# Fitting a nanobody to a Burkholderia DUF3846 protein

Our surface belongs to a DUF3846 domain-containing protein from Burkholderia pseudomallei. The patch our nanobody covers is mostly loop, with a little strand, and extends into the tail of the sequence shown. All structures and binding outcomes here are computed estimates, and none has been measured.

Target: MKVYLIDPYARTVSQGELAALNELDLLRSIYALLKCETIEAVRPLNSGVDIMYVDEDGLVGEQQAFFFCRLFPQVIAGRALWIGTTPDGGNCSPEMTLEYVRDHVVWNPSFDPLR

Starting nanobody: QVQLQESGGGLVQPGGSLRLSCAASGSIGWILIMGWYRQAPGKQRELVAAIFIQGITKYADSVKGRFTISRDNAKNTVYLQMNSLKPEDTAVYYCTAVTDLDDRQYWGQGTQVTVSS

Backbone model:
Amino acid sequence: MKVYLIDPYARTVSQGELAALNELDLLRSIYALLKCETIEAVRPLNSGVDIMYVDEDGLVGEQQAFFFCRLFPQVIAGRALWIGTTPDGGNCSPEMTLEYVRDHVVWNPSFDPLR
Amino acid sequence: QVQLQESGGGLVQPGGSLRLSCAASGSIGWILIMGWYRQAPGKQRELVAAIFIQGITKYADSVKGRFTISRDNAKNTVYLQMNSLKPEDTAVYYCTAVTDLDDRQYWGQGTQVTVSS
């Protein structure tokens, strides 16, 4: 399935591919991409069936990069994964385009209150 | 552009309290992070406290348990309640903010806090 990785360290939104045999393998792949130990799902406005997986404890730590999504007005620390959802609670390719996501991500590196 | 206006500084005895305020105005958009830095003479400027738009707070170790940051999003105002003040807290305190409209960090003019007997 297609996914979009939001990387505030590189300041990129990039398309990637995830192939998983089951839900556990998919979850492990998401943790590996996000480089974190716990995730939560957040639902951006006006984004159809799409969600972002984010680091659940992202703002607790130190030494992090941040981004802001105008469709989900909170500061997010670290990487996020934009992905679609199915009616049964599974994941699929995003409904929205890569450019749609890029247009709503703001990089703000000039202020790091953790340092 | 964003303008930041600090108030509430002054002279206080050790063990005393002060409350700093900072109001943001102008083309604000979303104020993502507001915070306070301080600079004592001959020292580098240091973070004191910050507060994110969602309400999460961060503090320098030297002020934890004594200082409390809060914000009023409707007024675009951040507050710093400073309790149990020490001579080492003597500095110029600067309000700062970042918005979603550009990649700039905005600064106030600073307010003097002096802790002396």
């Amino acid at each position: 399935m297609k996914v979009y990785l939001i990387d505030p360290y590189a300041r990129t939104v990039s398309q990637g591919e995830l192939a998983a045999l089951n839900e556990l393998d998919l979850l492990r792949s998401i943790y590996a991409l996000l480089k974190c130990e716990t995730i939560e799902a957040v639902r951006p406005l006006n984004s159809g069936v799409d969600i972002m997986y984010v680091d659940e404890d992202g703002l607790v730590g130190e030494q992090q990069a941040f981004f802001f999504c105008r469709l989900f007005p909170q500061v997010i620390a670290g990487r996020a994964l934009w992905i679609g959802t199915t009616p049964d609670g599974g994941n699929c390719s995003p409904e929205m385009t890569l450019e749609y996501v890029r247009d709503h991500v703001v990089w703000n590196p000039s202020f790091d209150p953790l340092r | 552009q964003v303008q930041l206006q600090e108030s509430g500084g002054g002279l206080v005895q050790p063990g005393g309290s002060l409350r700093l305020s900072c109001a943001a105005s102008g083309s604000i958009g979303w104020i993502l992070i507001m915070g306070w830095y301080r600079q004592a003479p001959g020292k580098q400027r240091e973070l004191v406290a910050a507060i994110f738009i969602q309400g999460i707070t961060k503090y320098a170790d030297s002020v934890k348990g004594r200082f409390t940051i809060s914000r009023d999003n409707a007024k675009n105002t951040v507050y710093l309640q400073m309790n149990s003040l020490k001579p080492e807290d003597t500095a110029v305190y600067y309000c700062t903010a970042v918005t979603d409209l550009d990649d700039r960090q905005y600064w106030g003019q600073g307010t003097q806090v002096t802790v002396s007997s």

Numbering is sequential along each chain, not by an antibody scheme. Each variant makes one replacement in the incumbent, the best design so far.

## 1. D100Y

Problem: Which way does D100Y shift predicted affinity for the target?

Solution: Downward. Asp100, in the binder's CDR3 loop, rests against target Phe68 and holds target Arg70 through a salt bridge and a backbone hydrogen bond. With tyrosine, the binder cannot be placed reliably. Losing the charge while adding bulk is the likely cause.

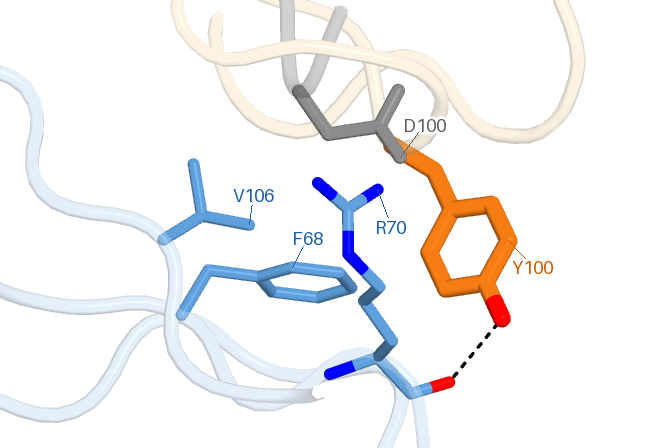
D100Y near target Phe68, Arg70 and Val106, with the old side chain gray, the new one orange and target residues blue. These views use one predicted model apiece and draw its polar contacts as dashes; the text goes by what most predictions agree on, which may be fewer bonds.

## 2. T99S

Problem: With T99S, is the binder predicted to become less sticky?

Solution: No, about equally sticky. CDR3 residue 99 hydrogen-bonds to target Asn108 through its own backbone, and serine keeps that bond. Threonine's extra methyl seems dispensable.

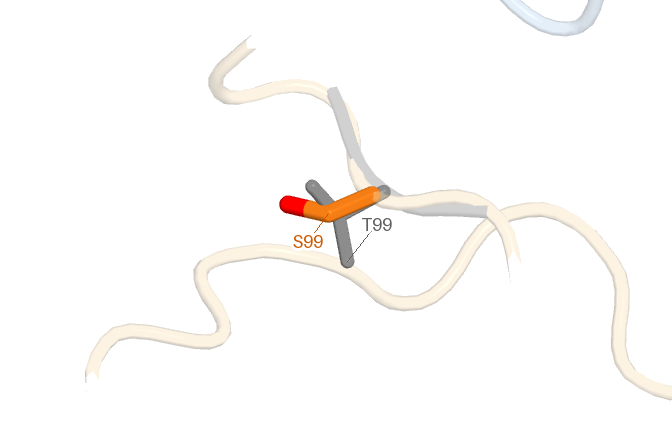
T99S, with no target residue close enough to draw.

## 3. D102G

Problem: Is the D102G variant expected to bind less well than the incumbent?

Solution: No, about as well. Asp102 in CDR3 only grazes target Asn108, and glycine makes no lasting contact. There is apparently little here to lose.

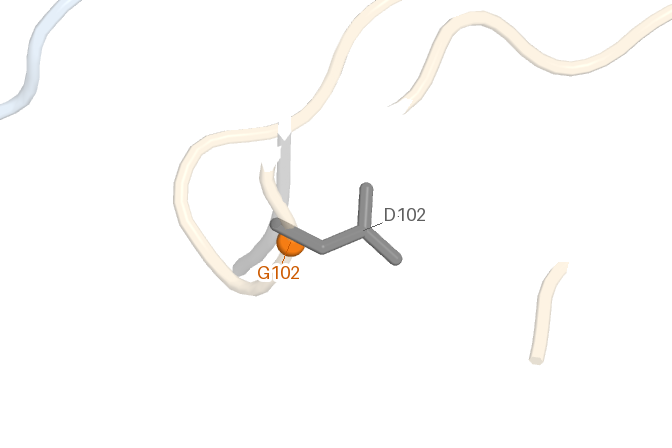
D102G, with no target residue within drawing range.

## 4. D100F

Problem: Does D100F enhance predicted affinity?

Solution: No, it diminishes it. Phenylalanine might seem a natural partner for target Phe68, but it cannot replace the aspartate's salt bridge to target Arg70, and the modelled arrangement becomes uncertain. Tyrosine's hydroxyl was evidently not the whole problem.

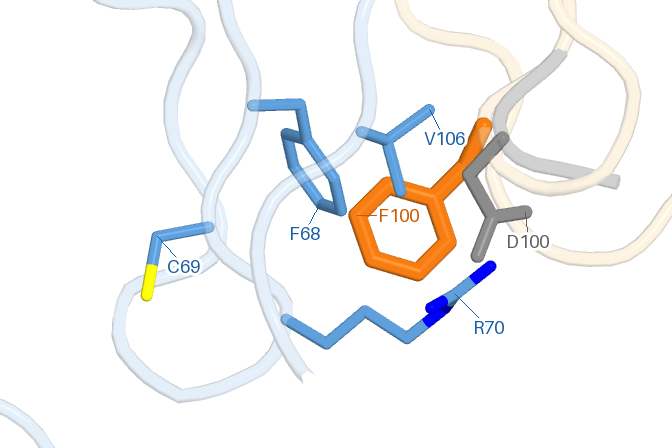
D100F laid onto the earlier design's pose, beside target Phe68, Cys69, Arg70 and Val106.

## 5. Q105V

Problem: Which is predicted to bind more tightly, the Q105V variant or the incumbent?

Solution: Neither; they look equivalent. Gln105 in CDR3 lies against target Phe111, whereas the shorter valine merely brushes target Ser110. In this pose, that exchange seems to matter little.

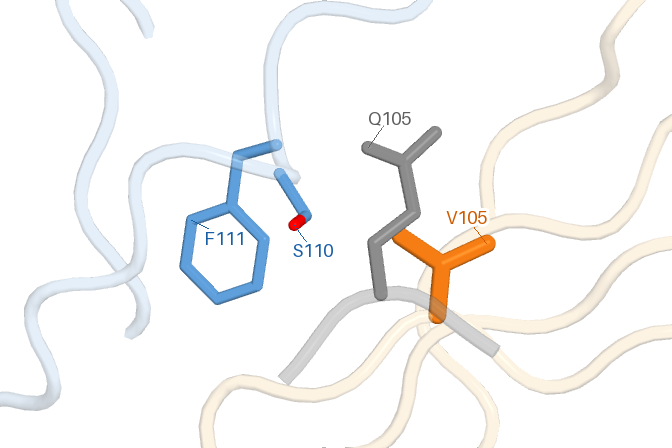
Q105V beside target Ser110 and Phe111.

## 6. T99Q

Problem: In which direction does T99Q move predicted affinity?

Solution: Neither; it is likely about unchanged. The backbone hydrogen bond to target Asn108 fades to a faint contact. Together with the serine result, this suggests that neither that bond nor the threonine side chain is essential.

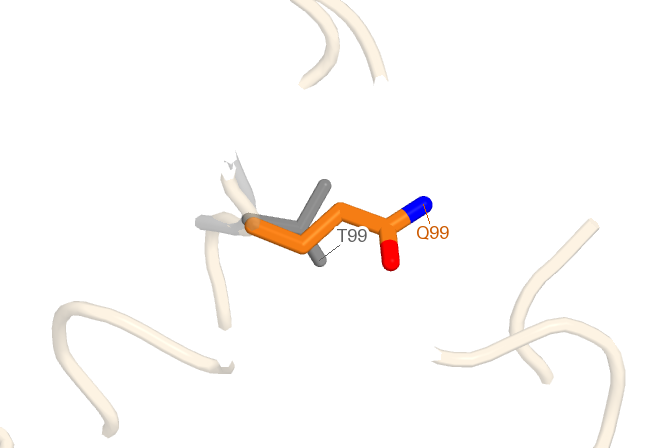
T99Q, with no target residue near enough to show.

## 7. Q54E

Problem: Does Q54E make the binder less sticky in the model?

Solution: Yes, less sticky. Gln54 in CDR2 sits against target Gln74 and hydrogen-bonds to the backbone of target Val75. With glutamate, no dependable binding arrangement emerges. Although similar in shape, glutamate is charged and lacks the amide's hydrogen-bond donor, which may be what this backbone needs.

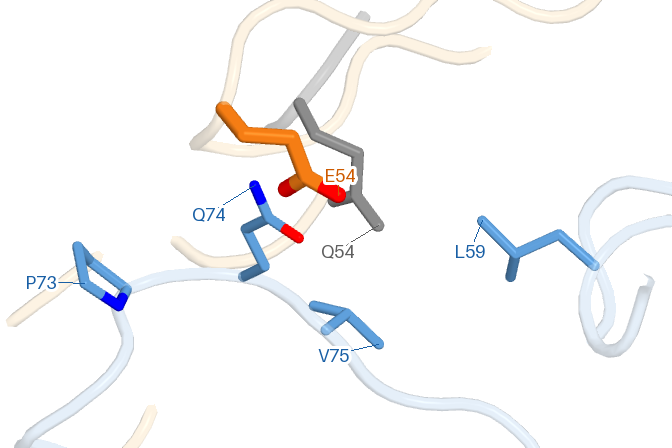
Q54E among target Leu59, Pro73, Gln74 and Val75.

## 8. F52L

Problem: Is the F52L variant predicted to bind less well than the incumbent?

Solution: No, it binds better in the model and becomes the incumbent. Phe52 in CDR2 touches target Leu59, Phe66, Val75 and Pro113. Leucine keeps Leu59 and Pro113 and reaches target Leu114.

Nearby, binder Ile53 gains target Phe68 and binder Leu32 gains target Asn108. There are costs too: binder Lys58 loses its hydrogen bond to target Leu59 and approaches the like charge of target Arg115. Perhaps the smaller hydrophobic side chain lets the surfaces settle together, but this mixed exchange does not fully explain the gain.

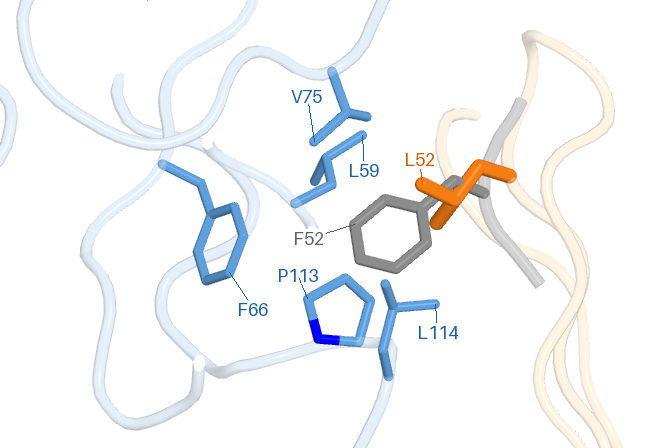
F52L among target Leu59, Phe66, Val75, Pro113 and Leu114.

## 9. I53R

Problem: Does the I53R variant show enhanced predicted affinity?

Solution: No, it is greatly diminished. Ile53 in CDR2 nestles against target Phe68 and Gln74; with arginine, the binder has no convincing placement. A long, charged side chain probably fits poorly where a compact hydrocarbon covered the ring.

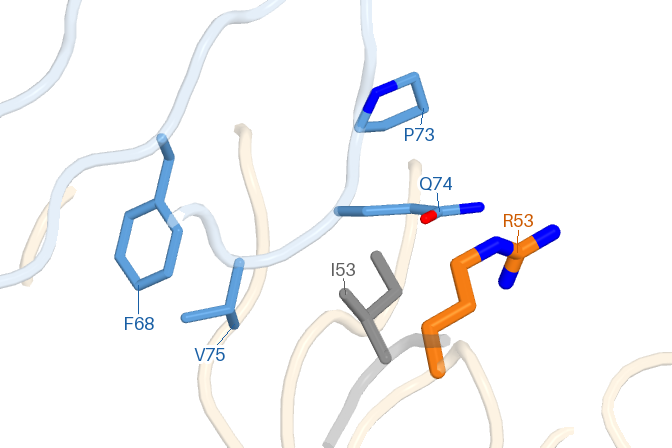
I53R near target Phe68, Pro73, Gln74 and Val75.

## 10. V98W

Problem: Compare the V98W variant with the incumbent: which is expected to bind more tightly?

Solution: The variant, so we carry V98W forward alongside F52L. Val98 in CDR3 reaches only target Phe111. Tryptophan keeps that contact and extends to target Phe66, Trp107, Asn108 and Pro109, suggesting that its broad ring fills space valine left empty.

The binder also shifts. Its Ile33 and framework Leu47 meet target Leu114, and its framework Tyr37 meets target Arg115, while its Leu32 leaves target Asn108 and its Leu52 leaves target Pro113.

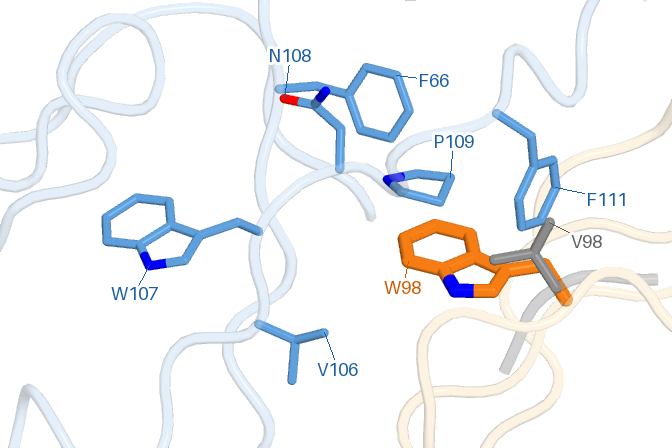
V98W among target Phe66, Val106, Trp107, Asn108, Pro109 and Phe111.

## 11. Q54H

Problem: Which way does Q54H shift predicted affinity?

Solution: Sharply downward. Binder Gln54 now lies against target Gln74 and Val75, still bonding to the latter's backbone. Histidine leaves the complex poorly defined. It can donate a hydrogen bond, but its rigid ring may misplace the donor. With the glutamate result, this points to a need for both glutamine's chemistry and its shape.

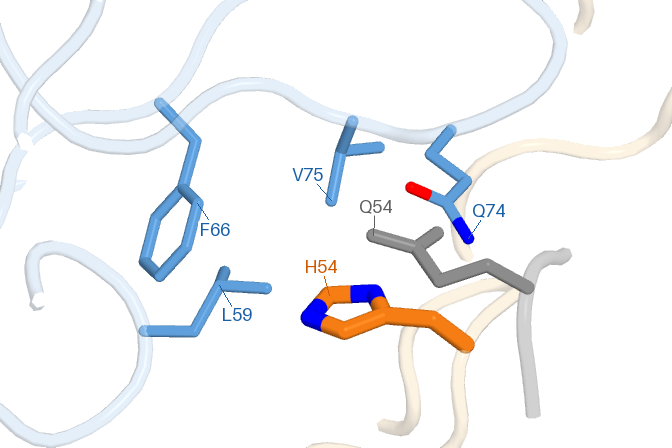
Q54H near target Leu59, Phe66, Gln74 and Val75.

## 12. W98F

Problem: With W98F, is the binder expected to become less sticky?

Solution: Yes, much less. Phenylalanine retains target Pro109 and Phe111 but gives up Phe66, Trp107 and Asn108, and binder Ile33 loses target Leu114. Being aromatic is apparently not enough: like valine, phenylalanine lacks tryptophan's reach.

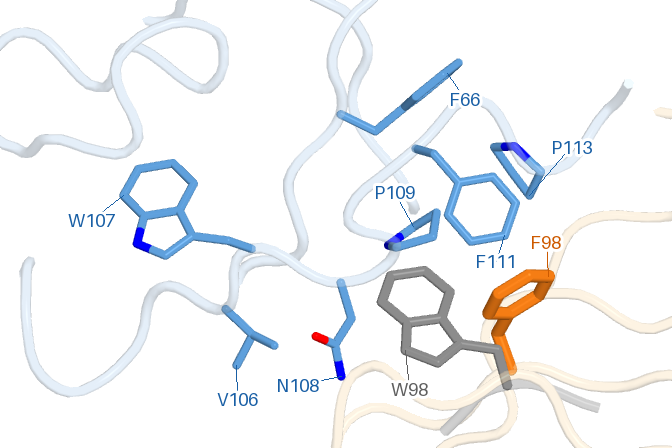
W98F near target Phe66, Trp107, Asn108, Pro109 and Phe111.

## 13. D100F

Problem: With Leu52 and Trp98 in the binder, is the D100F variant predicted to bind less well than the incumbent?

Solution: Yes, far less well. Binder Asp100 still touches target Phe68 and pairs with target Arg70, and phenylalanine again leaves no trustworthy pose. The gains elsewhere do not seem to make the charge pair expendable.

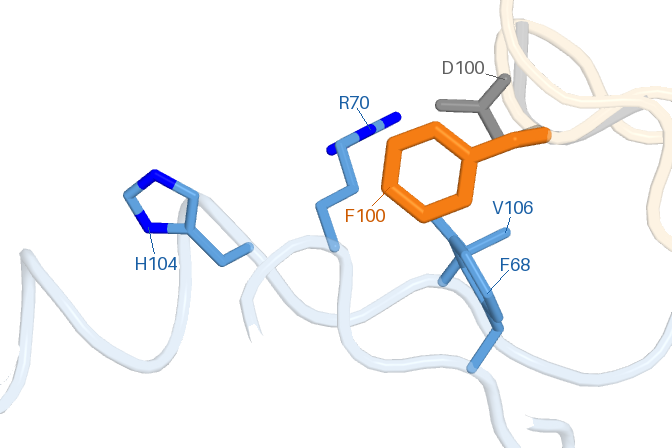
D100F laid onto the earlier design's pose, near target Phe68, Arg70, His104 and Val106.

## 14. D103E

Problem: Does D103E enhance affinity in the model?

Solution: No, it falls steeply. Asp103 in CDR3 lies against target Pro109 and Ser110, hydrogen-bonding to the serine's backbone and side chain. Glutamate instead touches target Trp107 and bonds to its backbone. The binder shifts, and its Ile33, Tyr37 and Leu47 lose their contacts with target Leu114 and Arg115. Since the charge is unchanged, the extra methylene is the likely culprit.

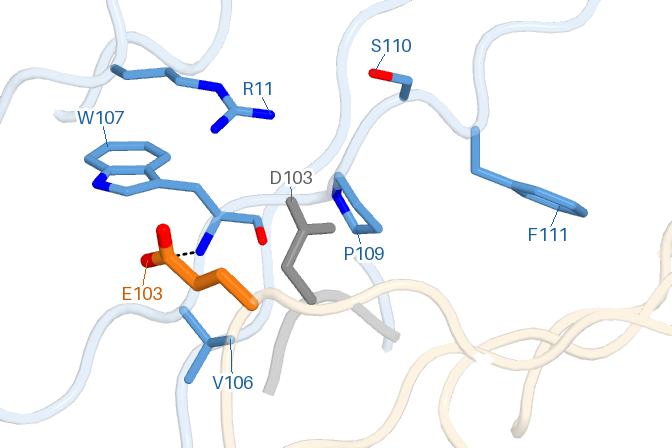
D103E near target Arg11, Trp107, Pro109, Ser110 and Phe111.

## 15. W30Q

Problem: Which is modelled as the tighter binder, the W30Q variant or the incumbent?

Solution: The incumbent, by a wide margin. Trp30 in CDR1 covers target Phe68 and Pro73, whereas glutamine scarcely reaches Phe68. A flexible amide probably cannot replace a flat face against these rings. Scattered gains, including a hydrogen bond from binder Lys58 to target Leu59, do not compensate.

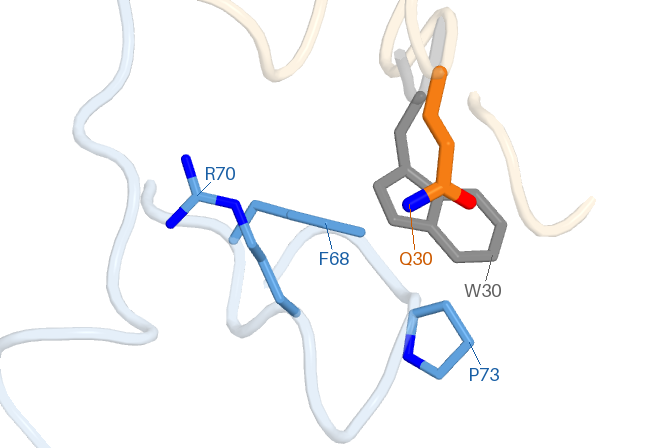
W30Q beside target Phe68, Arg70 and Pro73.

## 16. L32N

Problem: In which direction does L32N move predicted affinity?

Solution: Far downward. Asparagine at this CDR1 position still touches target Phe68, as leucine does, so a lost contact here is not the explanation. However, the binder shifts, and its Ile33 loses target Pro113 and Leu114. A polar amide may sit poorly against the ring and unsettle its neighbors.

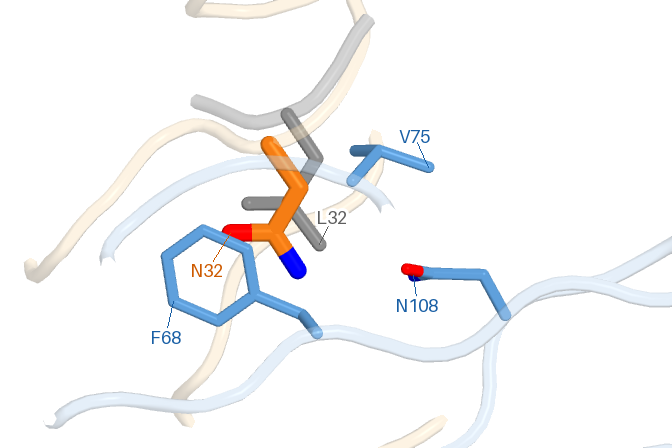
L32N near target Phe68, Val75 and Asn108.

## 17. Q105V

Problem: With Leu52 and Trp98 in place, is Q105V predicted to make the binder less sticky?

Solution: No, stickier, and the variant becomes the incumbent. Glutamine touches only target Phe111, while valine fits against target Pro109, Phe111 and Pro113. Binder Tyr37 gains Phe111 and hydrogen bonds to the backbones of target Asp112 and Arg115. In exchange, binder Trp98 releases Phe111, and binder Lys58 loses a hydrogen bond to target Leu114.

This same replacement made little difference in the starting design. The intervening changes have probably brought a hydrophobic patch within valine's reach.

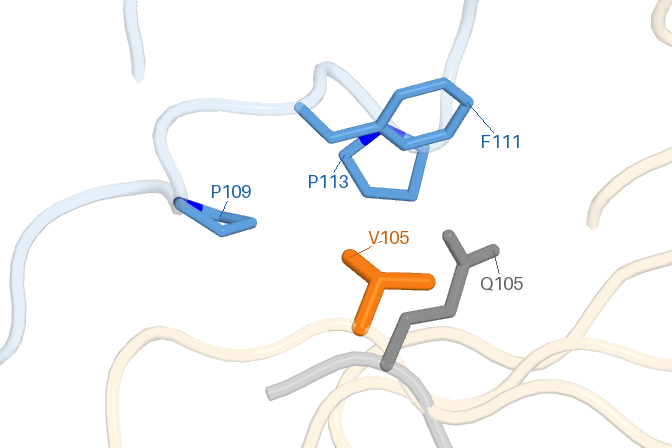
Q105V among target Pro109, Phe111 and Pro113.

## What this target wants

The best design carries F52L+V98W+Q105V. It is predicted to bind far better than the start, with a confidently modelled interface.

Final nanobody: QVQLQESGGGLVQPGGSLRLSCAASGSIGWILIMGWYRQAPGKQRELVAAILIQGITKYADSVKGRFTISRDNAKNTVYLQMNSLKPEDTAVYYCTAWTDLDDRVYWGQGTQVTVSS

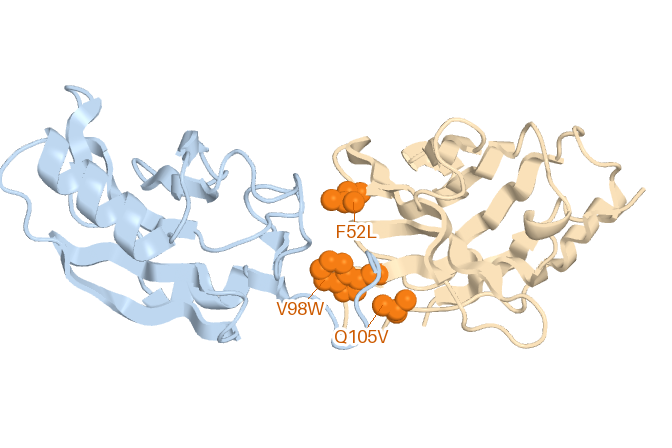
The final complex, with the target pale blue, the binder pale orange and side chains that differ from the start as orange spheres.

The predictions favor hydrophobic side chains sized to their sites. Binder Trp30, Leu32 and Ile53 surround target Phe68. Binder position 52 prefers leucine to phenylalanine beside target Leu59 and Leu114, while position 98 needs tryptophan's reach, from target Phe66 to Pro109. With those in place, binder Val105 suits target Pro109, Phe111 and Pro113. The binder's Ile33, Tyr37 and Leu47 also hold the target's tail, though none was varied.

They also favor precise polar partners: binder Asp100 for target Arg70, and binder Gln54 for the backbone of target Val75. Aspartate is preferred to glutamate at binder position 103, although that was tested before Val105 arrived and Asp103 is not among the final contacts. Binder positions 99 and 102 look tolerant in the starting design.

The computed results argue against polar or charged replacements at binder positions 30, 32 and 53, aromatic rings at 100, a smaller side chain at 98, and even close substitutes for the glutamine at 54.